A tryptophan sat at the heart of this binding site, just ahead of the paired cysteines of a thioredoxin family protein. That protein was our target, and the binder was a nanobody. Every structure and binding outcome here came from computation, and none was measured.

The target sequence: MSGKPQEVNGEALARAVASSPVPVLVDLWAPWCAPCRAATPVVEAVGKAQAGRLLVLKLNTDEHPQAASALGVRGIPTFVVYAQGREVARRSGLMPRAEMERWVMEAQGGSAGMRT

The starting nanobody: QVQLVESGGGLVQAGGSLRLSCAASGYTSSIQRVGWFRQAPGKEREGVAAMIIGFGTTLYADSVKGRFTISRDKGKNTVYLQMDSLKPEDTATYYCAAYVDSSEDILELQWGQGTQVTVSS

Folding the sequences together gives this model.
């Protein structure tokens, strides 16, 4: 896996979460949302740094409003981490790359379990 | 803070029309997107129509395209949903909702109280 963010609908998101052998990072966004657009290069960089170890998905909340509602989106951008078929972390708002890398790593195994 | 108040709901026969209003007050300059969601009993809330402020771009759910029209009265800080050719499946509580600037990092969704629309066969 390249770590490149992939656009998905709600059905594809559910399938990926259920079947992924690696954690899944989901970016819930909209094209008109300035902080969401600013998050794109951050999410791309995080995905590239963990290629093969993290699946990165994007869901456009305007294109998929029922999925966004089912996920409980209260603000955008919102980021969700899934591991082993379940949500393990959620955070809203643009964050710097280093902060997102740390947050994703902590969601996967916590600080005591850090790998490398 | 932004307050959103819906009005204009009611009972109407299939094929009829209603016009919903959403009056915005408070810090209305923070609104970046305003629109309408609906929720029928036992169903998940879904987006119906929206307007991106500044450019006037409008978005519609496929199920309402050609029947519903969103518009805005800038002078009254009011957004309208004109609902024509209503069907029983349009029966729902309709909510006005707006994405507002919360900070430079996030847009947050603010909700109105909702107004009931019932379409009888």
């Amino acid at each position: 896996m390249s770590g490149k963010p992939q656009e998905v609908n709600g059905e594809a998101l559910a399938r990926a979460v259920a079947s992924s052998p690696v954690p899944v990072l989901v970016d819930l966004w909209a094209p008109w949302c300035a902080p969401c657009r600013a998050a794109t290069p951050v999410v791309e960089a995080v995905g590239k740094a963990q290629a093969g170890r993290l699946l990165v998905l994007k869901l456009n909340t305007d294109e998929h409003p029922q999925a966004a509602s089912a996920l409980g989106v209260r603000g955008i951008p919102t980021f969700v981490v899934y591991a082993q078929g379940r949500e393990v972390a959620r955070r809203s708002g643009l964050m710097p790359r280093a902060e997102m890398e740390r947050w994703v790593m902590e969601a996967q195994g916590g600080s005591a379990g850090m790998r490398t | 803070q932004v307050q959103l108040v819906e009005s204009g709901g009611g009972l109407v026969q299939a094929g009829g029309s209603l016009r919903l209003s959403c009056a915005a007050s408070g810090y209305t300059s923070s609104i970046q997107r305003v629109g309408w969601f609906r929720q029928a009993p036992g169903k998940e809330r879904e987006g119906v129509a929206a307007m991106i402020i500044g450019f006037g771009t409008t978005l519609y759910a496929d199920s309402v395209k050609g029947r519903f029209t969103i518009s805005r009265d800038k002078g009254k800080n009011t957004v309208y949903l004109q609902m024509d050719s209503l069907k029983p499946e349009d029966t729902a509580t309709y909510y006005c909702a707006a994405y507002v600037d919360s900070s430079e990092d996030i847009l947050e969704l603010q909700w109105g109280q909702g107004t009931q629309v019932t379409v009888s066969s």

Numbering ran sequentially along each chain, without an antibody scheme. The target's Trp32 was surrounded by the binder's Arg33 from CDR1, Ile52 from CDR2, and Tyr99 and Leu107 from CDR3. Arg33 also formed a salt bridge with target Asp62, while binder residues 105, 107 and 109 made backbone hydrogen bonds with target Leu94, Ile76 and Arg74, respectively. Each candidate was built on the best design so far, the incumbent.

## Candidate 1: position 107

Mutating leucine 107 to phenylalanine was predicted to preserve the incumbent's affinity. Like leucine, the ring lay against target Trp32 and Cys33, and the backbone bond to Ile76 survived. It also reached target Pro35, but that brought no clear gain, so the starting design stayed.

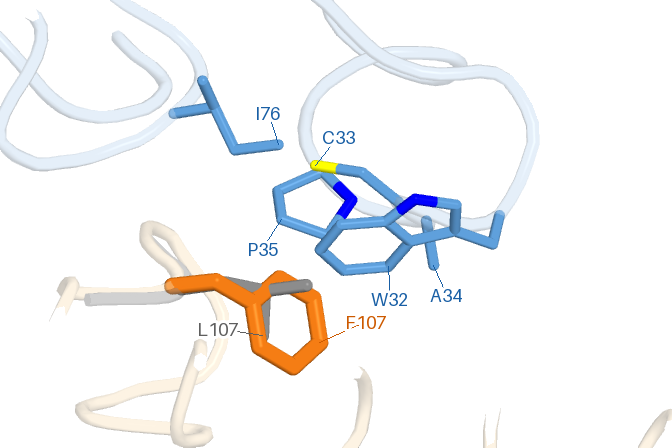
Leucine 107 to phenylalanine near target Trp32, Cys33, Pro35 and Ile76, with the old side chain gray, the new one orange and target residues blue. Only one of the repeated predictions is pictured each time, with dashes for its possible hydrogen bonds; a bond that most other predictions lack is treated as absent in the text.

## Candidate 2: all three loops

Carrying arginine 33 to isoleucine, isoleucine 52 to valine, leucine 107 to tryptophan and leucine 109 to phenylalanine, the binder was severely impaired in predicted binding. It could not be placed reliably, so its new contacts were unknown. Three neighbours of target Trp32 had changed, and isoleucine could not supply the salt bridge to Asp62, but no single mutation could be blamed.

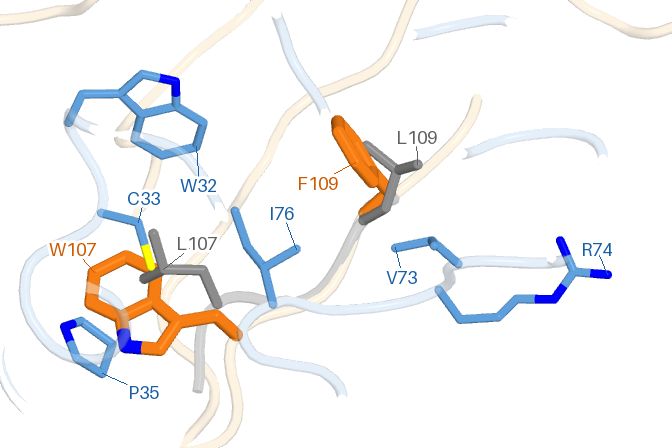
Leucine 107 to tryptophan and leucine 109 to phenylalanine, laid onto the earlier design's pose beside target Trp32, Arg74 and Ile76.

## Candidate 3: positions 105 and 109

For the variant with aspartate 105 to glycine and leucine 109 to phenylalanine, computed affinity declined steeply. The original residues had bonded to the backbone of target Leu94 and Arg74; now no dependable arrangement emerged. Glycine may have made the loop too flexible, though it was never tested alone.

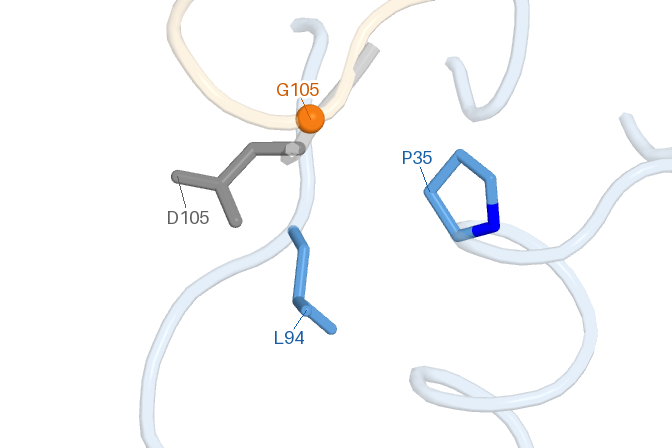
Aspartate 105 to glycine, with target Pro35 and Leu94.

## Candidate 4: two aspartates

Aspartate 101 to arginine together with aspartate 105 to threonine was predicted to enhance affinity over the incumbent. Thr105 kept the backbone bond and packing with target Leu94 and added contact with Gly93. Position 101 had no consistent partner before or after. Shedding negative charge beside a nonpolar patch may have helped, although the two effects could not be separated. Both mutations were carried forward.

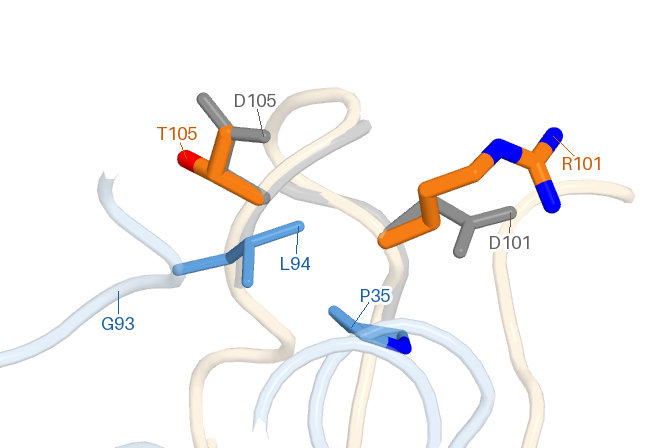
Aspartate 105 to threonine and aspartate 101 to arginine, with target Pro35, Gly93 and Leu94.

## Candidate 5: CDR1 and CDR3

With glutamine 32 to glycine, glutamate 104 to proline, threonine 105 to serine and leucine 107 to phenylalanine, the binder improved in modelled binding. Ser105 retained threonine's contacts, Phe107 added target Pro35, and the binder's Arg33 now packed against its salt-bridge partner. Binder positions 32 and 104 still only grazed target Trp32 and Pro35, respectively.

Phenylalanine alone had made little difference earlier, so the gain probably involved the other mutations, perhaps through loop shape. All four entered the new incumbent.

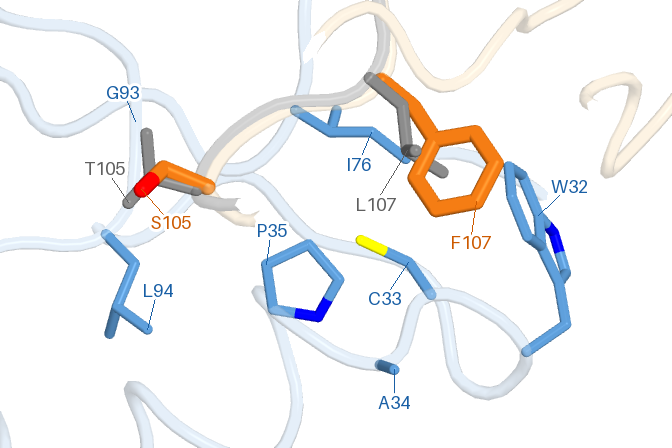
Leucine 107 to phenylalanine and threonine 105 to serine, with target Trp32, Pro35, Ile76 and Leu94.

## Candidate 6: position 34

For valine 34 to isoleucine, predicted affinity held steady. Neither side chain at this CDR1 position engaged the target consistently. The binder's Arg33 lost its extra packing against target Asp62 at no evident cost, and the incumbent kept its valine.

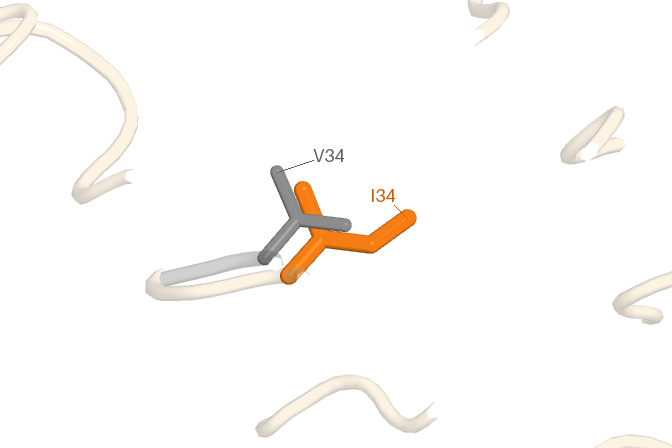
Valine 34 to isoleucine, with no target residue near enough to draw.

## Candidate 7: positions 32, 33, 105 and 107

Glycine 32 to tryptophan, arginine 33 to asparagine, serine 105 to valine and phenylalanine 107 to valine were together expected to reduce affinity sharply. No trustworthy complex was obtained. Asparagine lacked the charge to pair with target Asp62, and valine, which branches right beside the backbone, now occupied two hydrogen-bonding positions. Either might have mattered, as might the bulky new tryptophan.

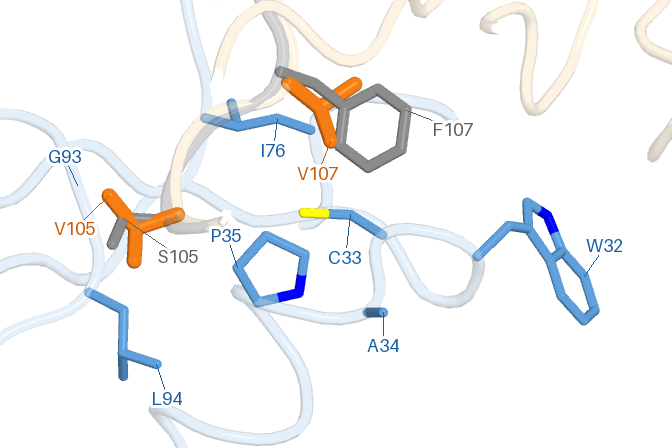
Phenylalanine 107 to valine and serine 105 to valine, with target Trp32, Pro35, Ile76 and Leu94.

## Candidate 8: position 55

Carrying phenylalanine 55 to serine, the binder surpassed the incumbent in predicted binding and replaced it. Neither residue at this CDR2 position made lasting contact with the target, and the binder's Arg33 lost its packing against target Asp62 while keeping the salt bridge. The contacts did not explain the gain.

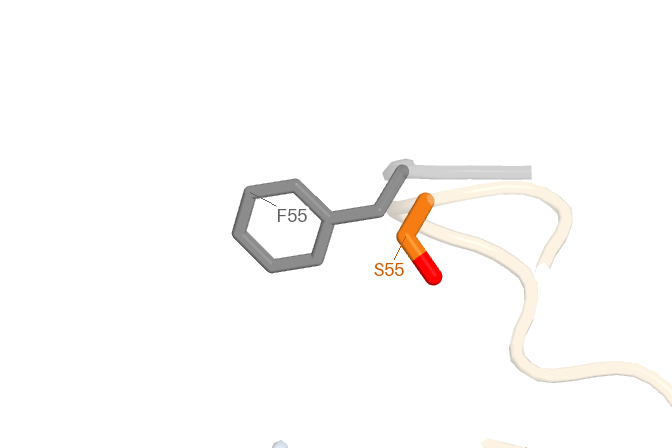
Phenylalanine 55 to serine, with no target residue close enough to show.

## Candidate 9: a hydroxyl at 107

For phenylalanine 107 to tyrosine, computed affinity stayed level. The ring still met target Trp32, Cys33 and Pro35, with the backbone bond to Ile76 intact, and the binder's Arg101 settled against Pro35. The hydroxyl found no new partner, and phenylalanine remained.

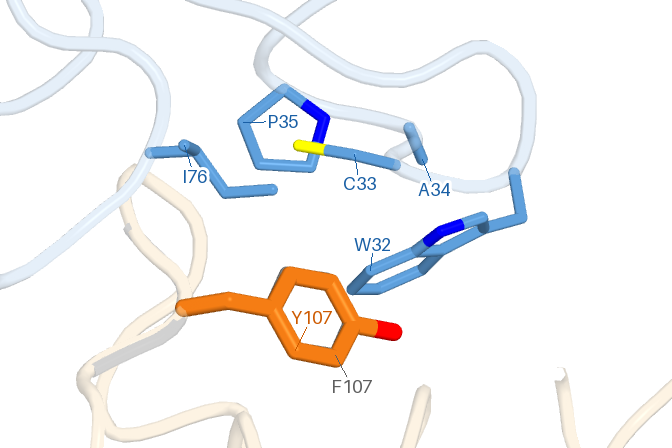
Phenylalanine 107 to tyrosine, with target Trp32, Cys33, Pro35 and Ile76.

## Candidate 10: position 104

Proline 104 to threonine was predicted to preserve affinity. Both residues merely brushed target Pro35, and the result suggested that proline's rigidity was dispensable here. The incumbent stood.

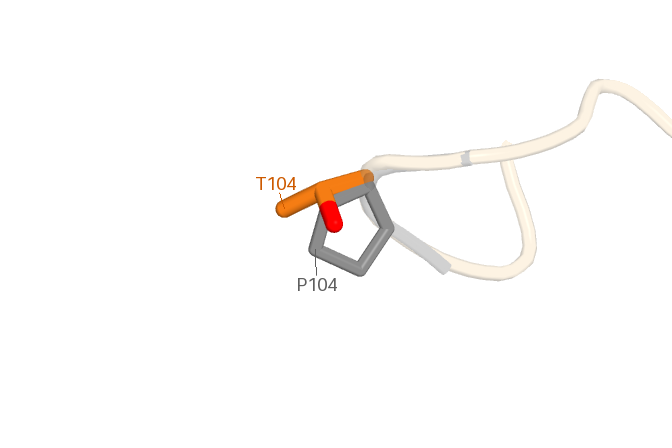
Proline 104 to threonine, with no target residue within drawing distance.

## Candidate 11: positions 33 and 109

With arginine 33 to lysine and leucine 109 to tyrosine, the binder was essentially unchanged in modelled binding. Lysine maintained both the packing against target Trp32 and the salt bridge to Asp62, as suits another long, positively charged side chain. Tyr109, like leucine, lay against target Arg74 and bonded to its backbone, while the binder's Arg101 gained packing with target Pro35. Neither mutation was adopted.

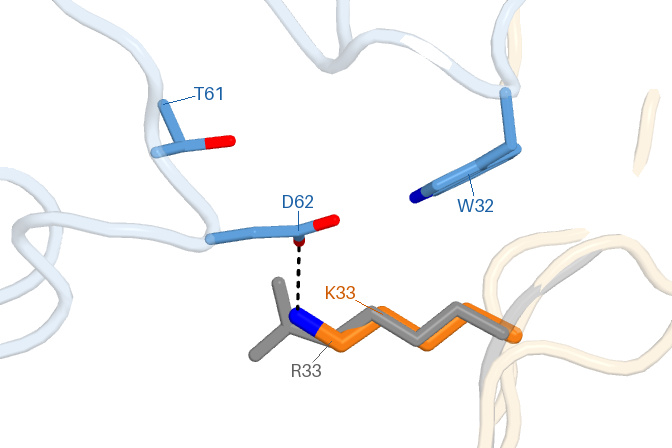
Arginine 33 to lysine, with target Trp32, Thr61 and Asp62.

## Candidate 12: an amide at 107

For phenylalanine 107 to asparagine, predicted affinity held steady. Asparagine gave up target Cys33 and Pro35 but kept Trp32 and the backbone bond to Ile76. Elsewhere, binder Arg33 gained a hydrogen bond to the backbone of target Thr61, the backbone of binder Gly47 bonded to target Gln66, and binder Arg101 rested on Pro35. These additions may have offset the lost packing. A ring was apparently not essential, though the incumbent retained it.

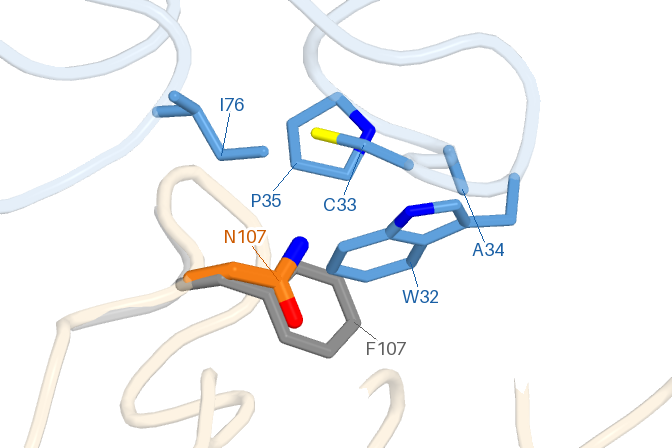
Phenylalanine 107 to asparagine, with target Trp32, Cys33, Pro35 and Ile76.

## Candidate 13: positions 33, 59, 101 and 107

Arginine 33 to isoleucine, leucine 59 to phenylalanine, arginine 101 to serine and phenylalanine 107 to isoleucine were jointly predicted to reduce affinity greatly. The binder's placement became too uncertain to read contacts from. Both of the incumbent's partners for target Asp62, Arg33 and Leu59, had been replaced, but the CDR3 mutations could equally have been responsible.

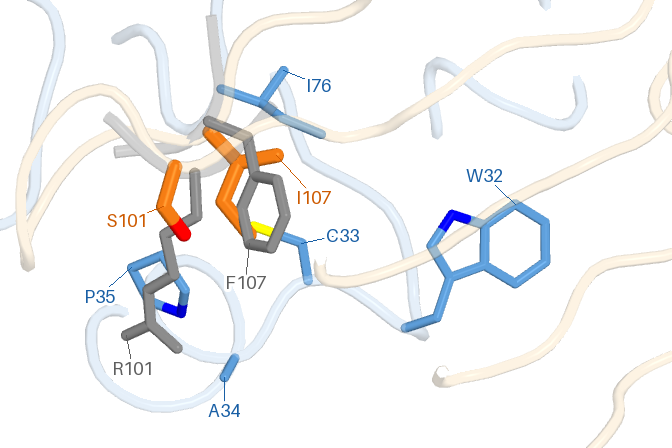
Phenylalanine 107 to isoleucine and arginine 101 to serine, with target Trp32, Ala34, Pro35 and Ile76.

## Candidate 14: CDR2 and CDR3

Carrying isoleucine 52 to serine, leucine 59 to lysine, arginine 101 to isoleucine and isoleucine 106 to valine, the binder fell far below the incumbent in computed binding. Ser52 scarcely reached target Trp32, where isoleucine had packed. Position 59 traded contact with target Asp62 for a salt bridge to Glu63, and position 101 lost its light touch on target Ala34 and Pro35. Val106 kept target Gly93 but exchanged Ser92 for Gly75.

Uncovering the tryptophan was one plausible cause, and the new salt bridge did not rescue the combination.

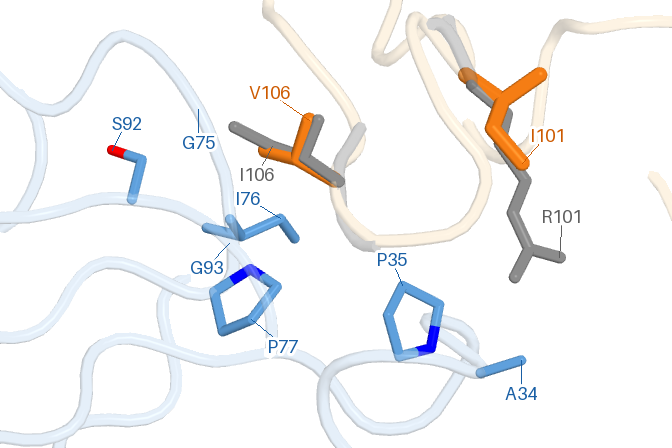
Isoleucine 106 to valine and arginine 101 to isoleucine, with target Pro35, Gly75, Ser92 and Gly93.

## Candidate 15: positions 59 and 105 to 107

For the variant with leucine 59 to isoleucine, serine 105 to aspartate, isoleucine 106 to leucine and phenylalanine 107 to isoleucine, modelled affinity dropped steeply. Yet all four positions kept their partners, Leu106 added target Gly75 and Ile76, and Ile107 also packed against Ile76. The contacts therefore did not account for the loss. The restored charge at 105 and the branching at 107 were both possible causes, and the incumbent stayed.

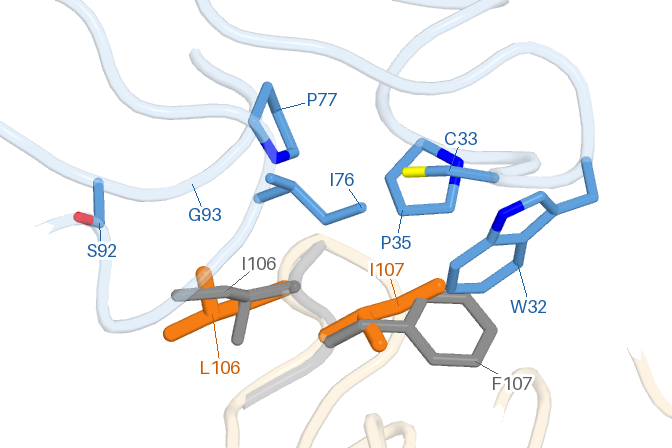
Phenylalanine 107 to isoleucine and isoleucine 106 to leucine, with target Trp32, Ile76, Ser92 and Gly93.

## Candidate 16: position 107 alone

Phenylalanine 107 to isoleucine, by itself, was predicted to weaken affinity greatly relative to the incumbent. Isoleucine touched the same target residues and kept the bond to Ile76. Elsewhere, binder Tyr99 lost target Gly75, while binder Arg33 regained packing with target Asp62.

Since leucine, phenylalanine, tyrosine and asparagine had all been tolerated, a reasonable inference was that branching at the beta carbon fitted this spot poorly. That could also have contributed in candidates 7, 13 and 15.

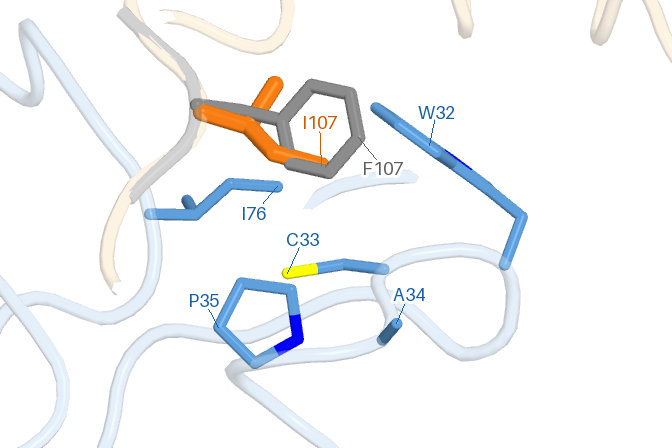
Phenylalanine 107 to isoleucine, with target Trp32, Cys33, Pro35 and Ile76.

## The final design and the target's preferences

Candidate 8 was the best overall, with predicted binding far better than the start and a confidently modelled interface. Its net mutations were glutamine 32 to glycine, phenylalanine 55 to serine, aspartate 101 to arginine, glutamate 104 to proline, aspartate 105 to serine and leucine 107 to phenylalanine.

Its sequence: QVQLVESGGGLVQAGGSLRLSCAASGYTSSIGRVGWFRQAPGKEREGVAAMIIGSGTTLYADSVKGRFTISRDKGKNTVYLQMDSLKPEDTATYYCAAYVRSSPSIFELQWGQGTQVTVSS

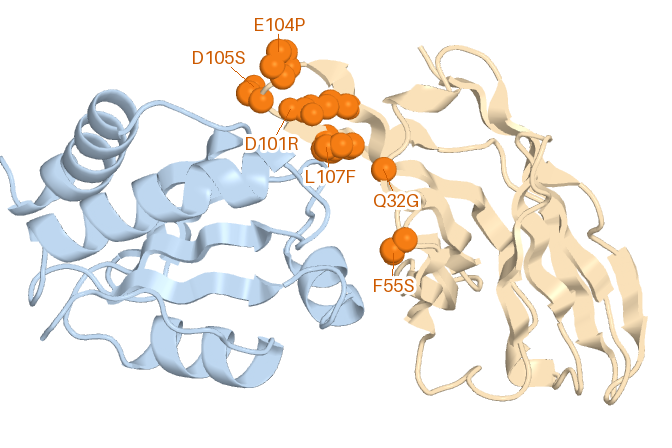
The whole final complex, with the target pale blue, the binder pale orange and side chains that differ from the start as orange spheres.

So what did this target want? The predictions favored a binder that surrounded target Trp32 with positions 33, 52, 99 and 107, and paired the backbone at 105, 107 and 109 with target Leu94, Ile76 and Arg74. Around that core, binder Leu59 met target Asp62, binder Ile106 met target Ser92 and Gly93, and framework Arg45 bonded to target Ser69.

At binder position 33 they favored a long, positive side chain, arginine or lysine. Small, neutral serine or threonine suited 105, and hydrophobic bulk seemed useful at 52, though all three lessons came from combined mutations. Position 109 accepted leucine or tyrosine, Tyr99 was never varied, and serine beat phenylalanine at 55.

The predictions argued tentatively against losing the charge at 33 or placing glycine at 105. Their clearest guidance concerned 107: choose a side chain unbranched at the beta carbon, such as phenylalanine, tyrosine, leucine or asparagine, and avoid isoleucine.